Interviewer: What surface does this nanobody cover?

Designer: A stretch of beta strands and adjoining loops on a fibronectin type III domain-containing protein from the Bacteroidota/Chlorobiota group. Every structure and binding outcome here is a computed prediction, not an assay result.

Interviewer: The target sequence is: MKKNNKENRLLPPANLCANKGDLEGEVNLQWDAVKNANCYVIQKTNRKSKNAWSHIDIVGEARYTVNGLLPDSKYFFRVAAMNGNCQGEWSEEIEKKI

The starting binder is: QVQLQESGGGLVQAGGSLRLSCAASGSISSINFRGWYRQAPGKEREFVAGISGSGYTLYADSVKGRFTISRDNAKNTVYLQMNSLKPEDTAVYYCAVVSTSTTYFNLNNESLYQYWGQGTQVTVSS

This is the structural model for those sequences.
Amino acid sequence: MKKNNKENRLLPPANLCANKGDLEGEVNLQWDAVKNANCYVIQKTNRKSKNAWSHIDIVGEARYTVNGLLPDSKYFFRVAAMNGNCQGEWSEEIEKKI
Amino acid sequence: QVQLQESGGGLVQAGGSLRLSCAASGSISSINFRGWYRQAPGKEREFVAGISGSGYTLYADSVKGRFTISRDNAKNTVYLQMNSLKPEDTAVYYCAVVSTSTTYFNLNNESLYQYWGQGTQVTVSS
Repeated sequence: MKKNNKENRLLPPANLCANKGDLEGEVNLQWDAVKNANCYVIQKTNRKSKNAWSHIDIVGEARYTVNGLLPDSKYFFRVAAMNGNCQGEWSEEIEKKI
Repeated sequence: QVQLQESGGGLVQAGGSLRLSCAASGSISSINFRGWYRQAPGKEREFVAGISGSGYTLYADSVKGRFTISRDNAKNTVYLQMNSLKPEDTAVYYCAVVSTSTTYFNLNNESLYQYWGQGTQVTVSS
């Protein structure tokens, strides 16, 4: 499928939030569910201006707990919705100092 | 370094079943998504099924309802249960894991995957 019509467009996830998790090195992410999304791709980076995003996970719900983050470090997160093989646009990036 | 080893392929009659296994070894802490791909003679390699770190499963439309992906984290092994096999499922099946340095996630993009197994042949006779 080379082209989606407007009805199948996957909007960027809105309202991405990052909150401290229960354990050191954890961050709880949540966002608004995207219409027509089957799942979400989650990425992080520790460099704001780089195209060196690391893949975290793919999940079926609009929330995720990231673990294993280094203390006293700053991370950026982003999320995109997926439907089948198609990934929609990335959310706004969100910064979190651990 | 991650090494992937597929097993469980073979010859089966149409309508039959096979179970493929993909055992991972080495530096496996970076594995966040594991997938199965297949390549039939004269065709491009295509995505079949995948499982994420949290256990979310994905399937190509051509196999939905017939194939089931699962994992055993204690053995670092992913399984593909293939039921109701058809001659068009005949292919070499490869196991692969996601690279941690991609900026766009597209399951059909082979460069997404850093490590691949050697493949296991599945042949479905009519």

Numbering runs sequentially along each chain, not by an antibody scheme. What does the replacement S52Y, in the binder's CDR2, do to complex formation?

Designer: It is predicted to be disfavoured. Serine hydrogen-bonds to target D57 and the backbone of I58, and packs against I58. The mutant cannot be placed reliably, perhaps because tyrosine is too bulky there.

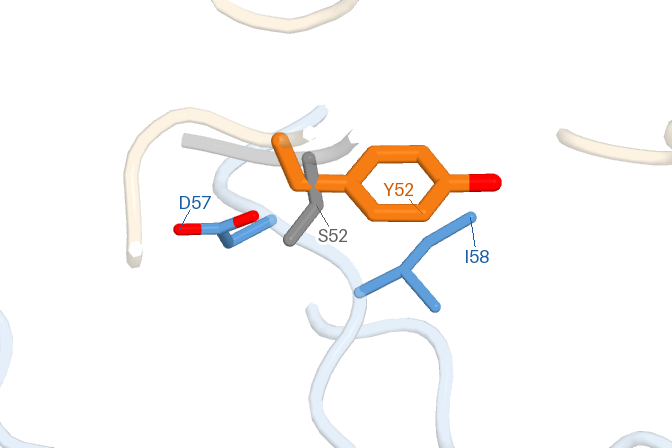
S52Y beside target D57 and I58, with the old side chain gray, the new one orange and target residues blue. Dashes in these pictures mark polar contacts in a single prediction; only those that persist from model to model count as bonds in the text.

Interviewer: Does T102V, in CDR3, help or hurt?

Designer: It is predicted to help, and becomes the current lead. The backbone hydrogen bond to target Q43 survives. Binder F105 gains packing and a backbone pairing with target Q87, and binder N106 meets target C86, though binder L107 leaves target M82. Exchanging a hydroxyl for a methyl may reseat the loop.

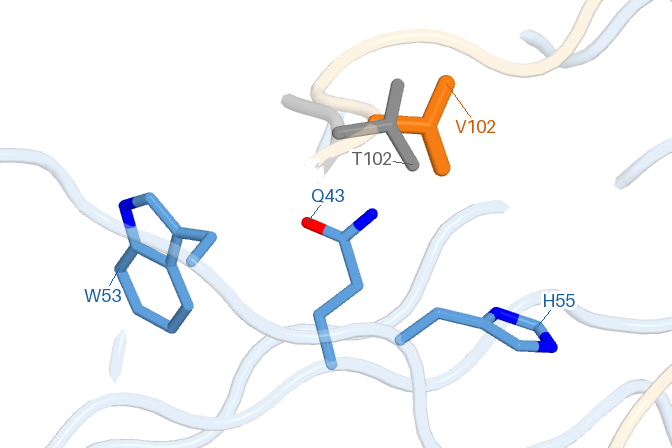
T102V with target Q43, W53 and H55.

Interviewer: Could S54P, in CDR2, boost binding?

Designer: No, predicted binding falls sharply, with no dependable pose. This serine hydrogen-bonds to the backbone of target I58 and, through its own backbone, to target D57. Proline has neither a hydroxyl nor an amide hydrogen, so it probably cannot do the same.

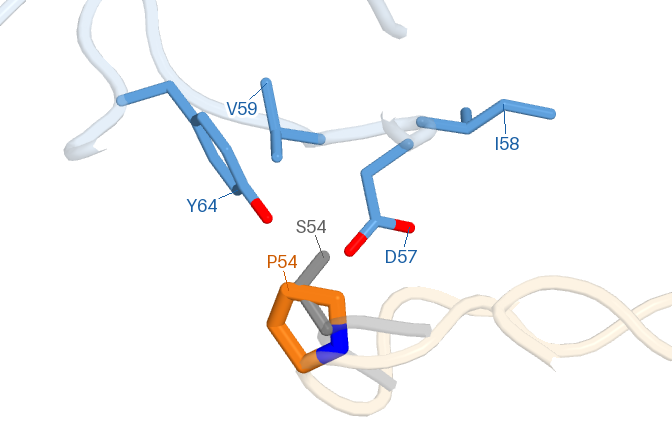
S54P with target D57, I58, V59 and Y64.

Interviewer: How does N32S/V102T, in CDR1 and CDR3, affect complex formation?

Designer: It is predicted to be about unchanged, so the current lead stays. Binder S32 rests against target H55, which asparagine only grazes, and T102 keeps the backbone bond to target Q43. The serine might offset the loss of valine, but the pair leaves that unresolved.

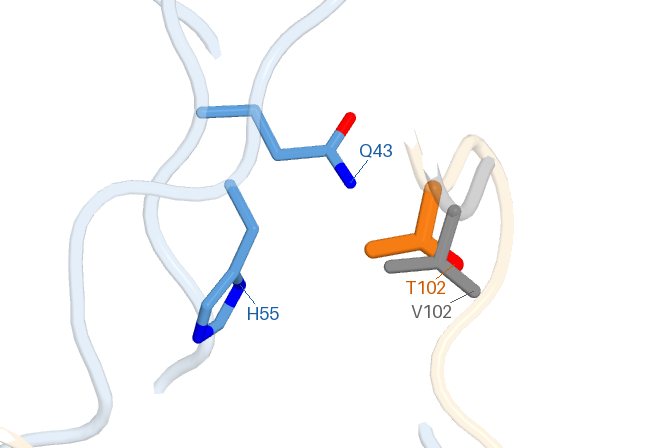
V102T with target Q43 and H55.

Interviewer: Is F105I, in CDR3, a help or a hindrance?

Designer: A hindrance, the prediction says. The phenylalanine spreads across target V41, H55, I58, M82 and Q87. Isoleucine packs only against V41 and M82 and loses the backbone pairing with Q87, while binder N106 leaves target C86. The patch seems to need a broad ring.

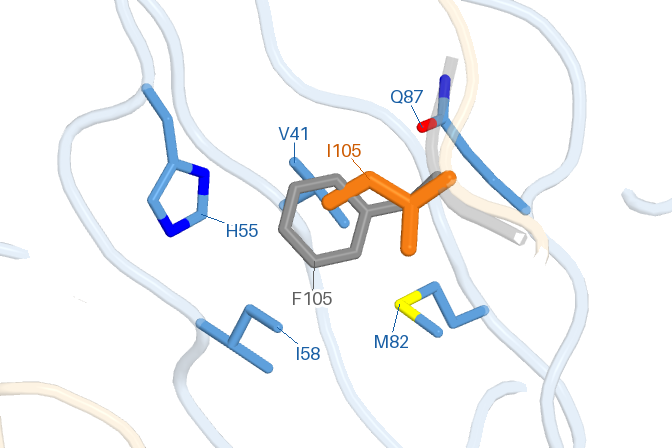
F105I with target V41, H55, I58, M82 and Q87.

Interviewer: Might S52A/T100P, in CDR2 and CDR3, strengthen binding?

Designer: Yes, stronger binding is predicted, and this becomes the current lead. Alanine gives up serine's hydrogen bonds but still packs against target I58. Proline keeps the backbone pairing with target H55, presumably through its carbonyl, and may stiffen CDR3. Neither replacement can take the credit alone.

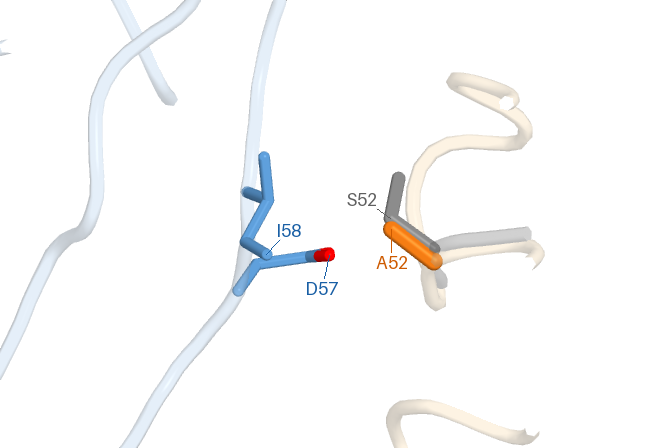
S52A with target D57 and I58.

Interviewer: What does F105I do to complex formation in this background?

Designer: It is predicted to be strongly disfavoured. Isoleucine retains the bonds to target Q87 this time, yet still misses target H55 and I58. Binder L58 loses target M82, while binder F47 picks up target N85. Backbone bonds apparently cannot substitute for the ring's reach.

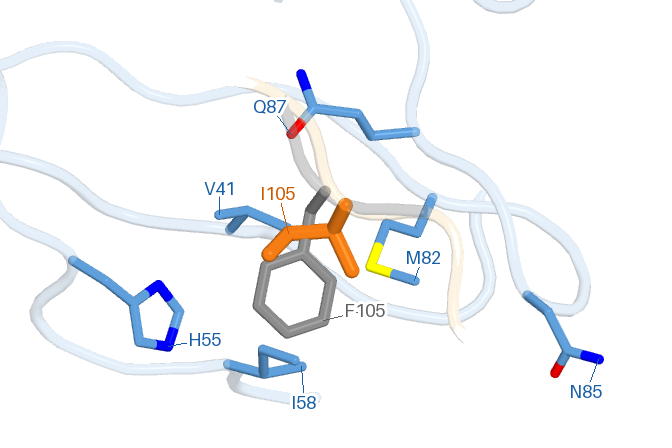
F105I with target V41, H55, I58, M82, N85 and Q87.

Interviewer: Does I31N/S101T, in CDR1 and CDR3, help or hurt?

Designer: Neither, as modelled, and it is not kept. Binder I31 has no lasting contact, and asparagine merely brushes target H55, I56, D57 and Y64. At binder 101, either residue just grazes target W53. Both positions look peripheral.

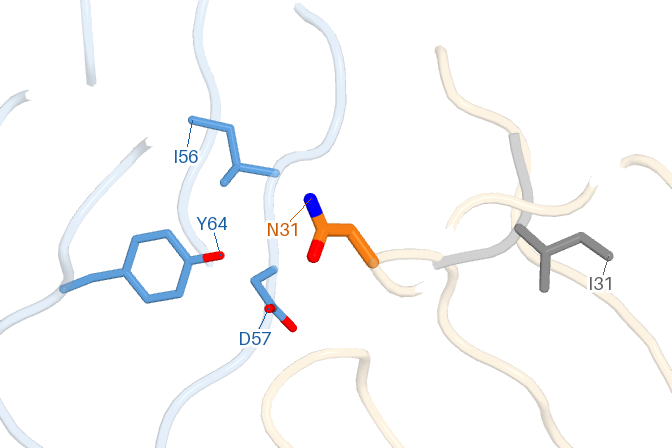
I31N with target I56, D57 and Y64, the old binder laid onto the new pose.

Interviewer: Could N32S/F105I improve binding?

Designer: No, weaker binding is expected. Binder position 32 loses target H55, and isoleucine again lacks the ring's packing against target H55 and I58. Binder L107 replaces binder L58 against target M82. The drop is milder than with F105I alone, for reasons the contacts leave unclear.

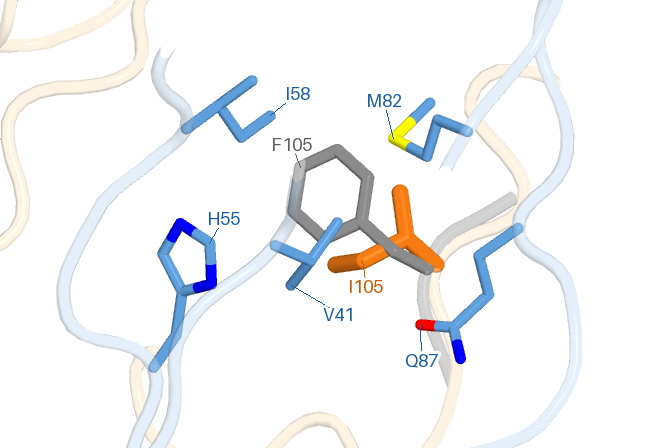
F105I with target V41, H55, I58, M82 and Q87.

Interviewer: How does complex formation respond to I31N alone?

Designer: It is predicted to be essentially unaffected. Asparagine skims target H55, where isoleucine makes no steady contact, and binder N108 gains packing against target N85. That apparently adds little, and the current lead stands.

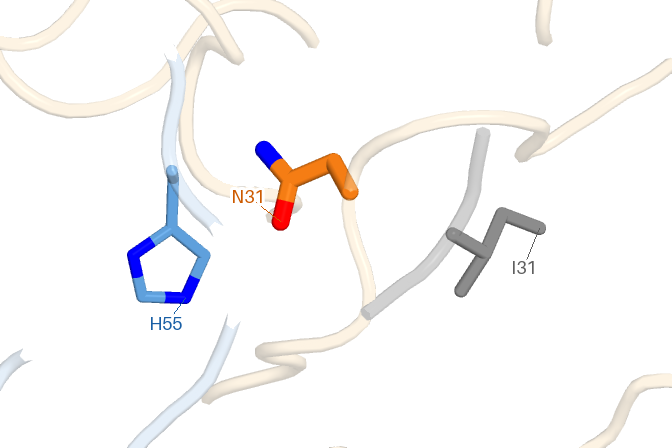
I31N with target H55.

Interviewer: Does F33L/Y104R, in CDR1 and CDR3, help or hurt?

Designer: It is predicted to hurt. Leucine packs against target I58, as phenylalanine does. Arginine stays against target Q87 and forms a salt bridge with target E89, but loses tyrosine's hydrogen bond to the Q87 backbone. The charge pair seems not to repay the losses, though either replacement could be responsible.

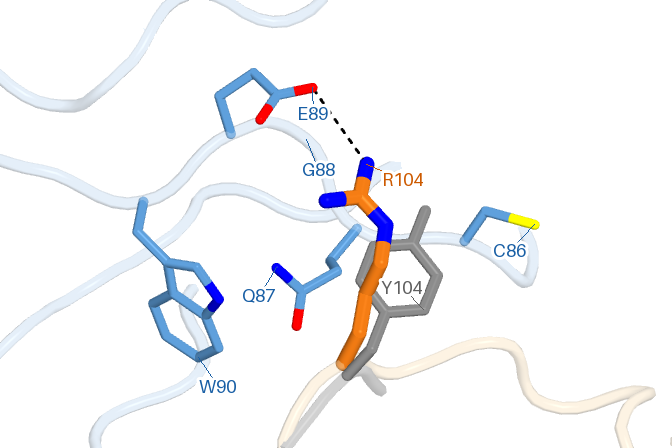
Y104R with target C86, Q87, G88, E89 and W90.

Interviewer: Could the binder's L58I, in CDR2, raise affinity?

Designer: No, predicted affinity stays level, so leucine remains. It packs against target M82, which isoleucine only just reaches. That contact appears to tolerate loosening.

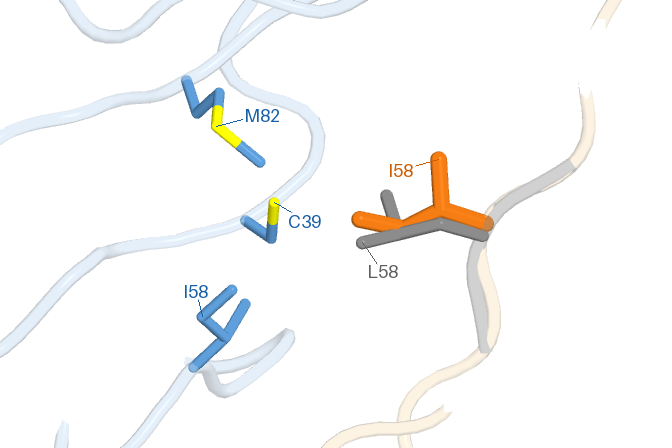
Binder L58I with target C39, I58 and M82.

Interviewer: What effect does S99G, in CDR3, have on complex formation?

Designer: Little or none is predicted, and it is not carried forward. Serine's faint contact with target H55 disappears, and binder N108 settles against target N85. The serine side chain probably contributes little.

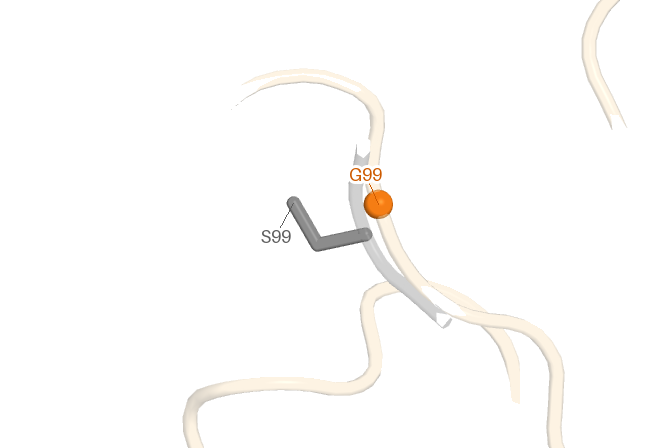
S99G, with no target residue close enough to be drawn.

Interviewer: Does V98R/Y104Q, both in CDR3, help or hurt?

Designer: It hurts badly in the prediction. Valine grazes target H55, whereas arginine finds no steady partner. Glutamine loses tyrosine's hydrogen bond and most of its packing at target Q87. Binder F105 also loses its packing and backbone pairing there, and binder N106 leaves target C86. This stretch of loop seems to loosen, but the blame cannot be divided.

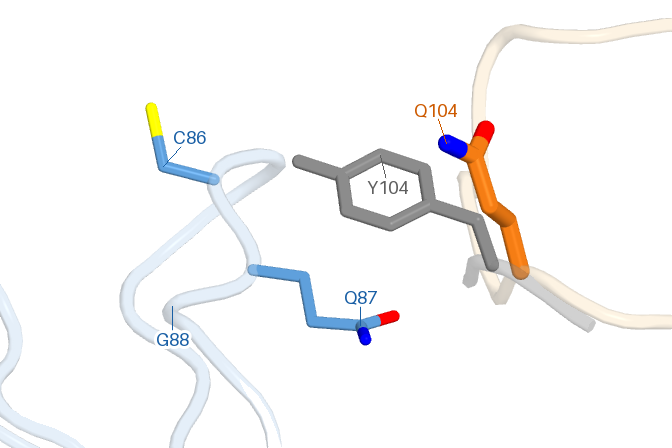
Y104Q with target C86, Q87 and G88.

Interviewer: Could G53Y/S54N/P100S, across CDR2 and CDR3, boost binding?

Designer: No, far weaker binding is predicted, and no reliable pose emerges. In the current lead, the backbones of binder G53 and S54 bond to target D57, S54 also bonds to target I58, and binder P100 pairs with target H55. Larger residues may crowd the CDR2 turn, and serine may relax CDR3, but their effects are not separable.

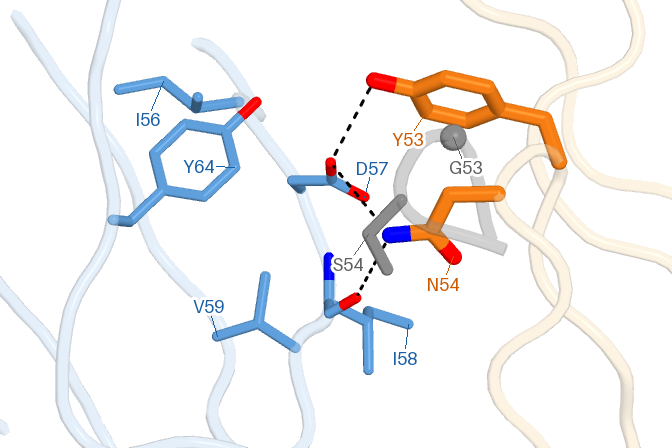
S54N and G53Y with target I56, D57, I58, V59 and Y64.

Interviewer: What does I31N/V98L/S101T do to complex formation?

Designer: It is predicted to be favoured, making this the current lead. Leucine packs against target H55, which valine only grazes, while binder F105 lets go of H55. Binder N31 has no steady contact, and T101 brushes target W53 and S54. Since I31N/S101T alone is level, V98L likely supplies the gain in this combination, perhaps through its longer hydrophobic reach.

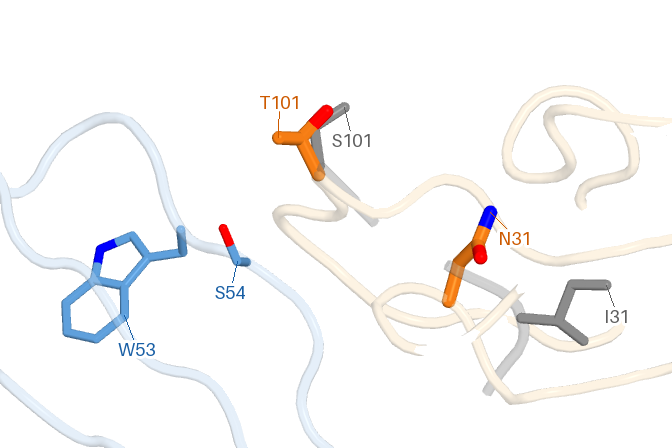
S101T and I31N with target W53 and S54.

Interviewer: Which design comes out best overall?

Designer: That mutant, which carries I31N/S52A/V98L/T100P/S101T/T102V. It has a confidently modelled interface and is predicted to bind far better than the starting nanobody.

Its sequence is: QVQLQESGGGLVQAGGSLRLSCAASGSISSNNFRGWYRQAPGKEREFVAGIAGSGYTLYADSVKGRFTISRDNAKNTVYLQMNSLKPEDTAVYYCAVLSPTVTYFNLNNESLYQYWGQGTQVTVSS

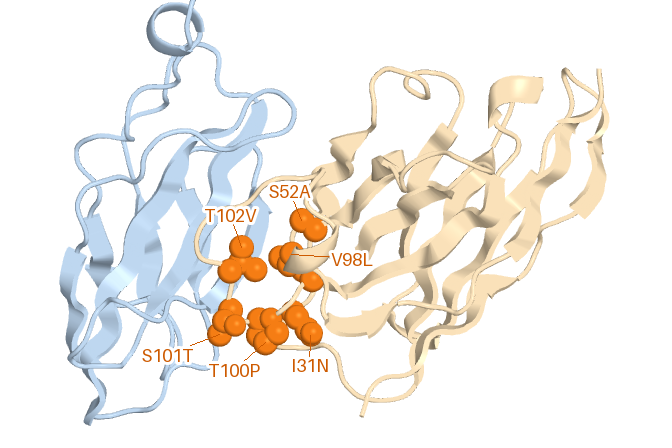
The whole final complex, with the target pale blue, the binder pale orange and side chains that differ from the start as orange spheres.

Interviewer: So what does this target want from a binder?

Designer: The predictions favour hydrophobic packing framed by backbone hydrogen bonds. In CDR3, that means the broad ring of F105 over target V41, I58, M82 and Q87, with Y104 also engaging Q87. They favour leucine at binder 98 against target H55, and valine at 102, whose backbone bonds to target Q43.

In CDR2, they favour small residues, A52, G53 and S54, along target D57 and I58, with A52 supported only together with P100. Binder Y56 lies across target C39 and I58 to G60, though no replacement tests it. Binder positions 31, 99 and 101 look tolerant.

They disfavour bulk in the CDR2 turn, proline at binder 54 and isoleucine at 105. The mutants that give up binder Y104 also fare worse, even with a new salt bridge, although each carries another replacement.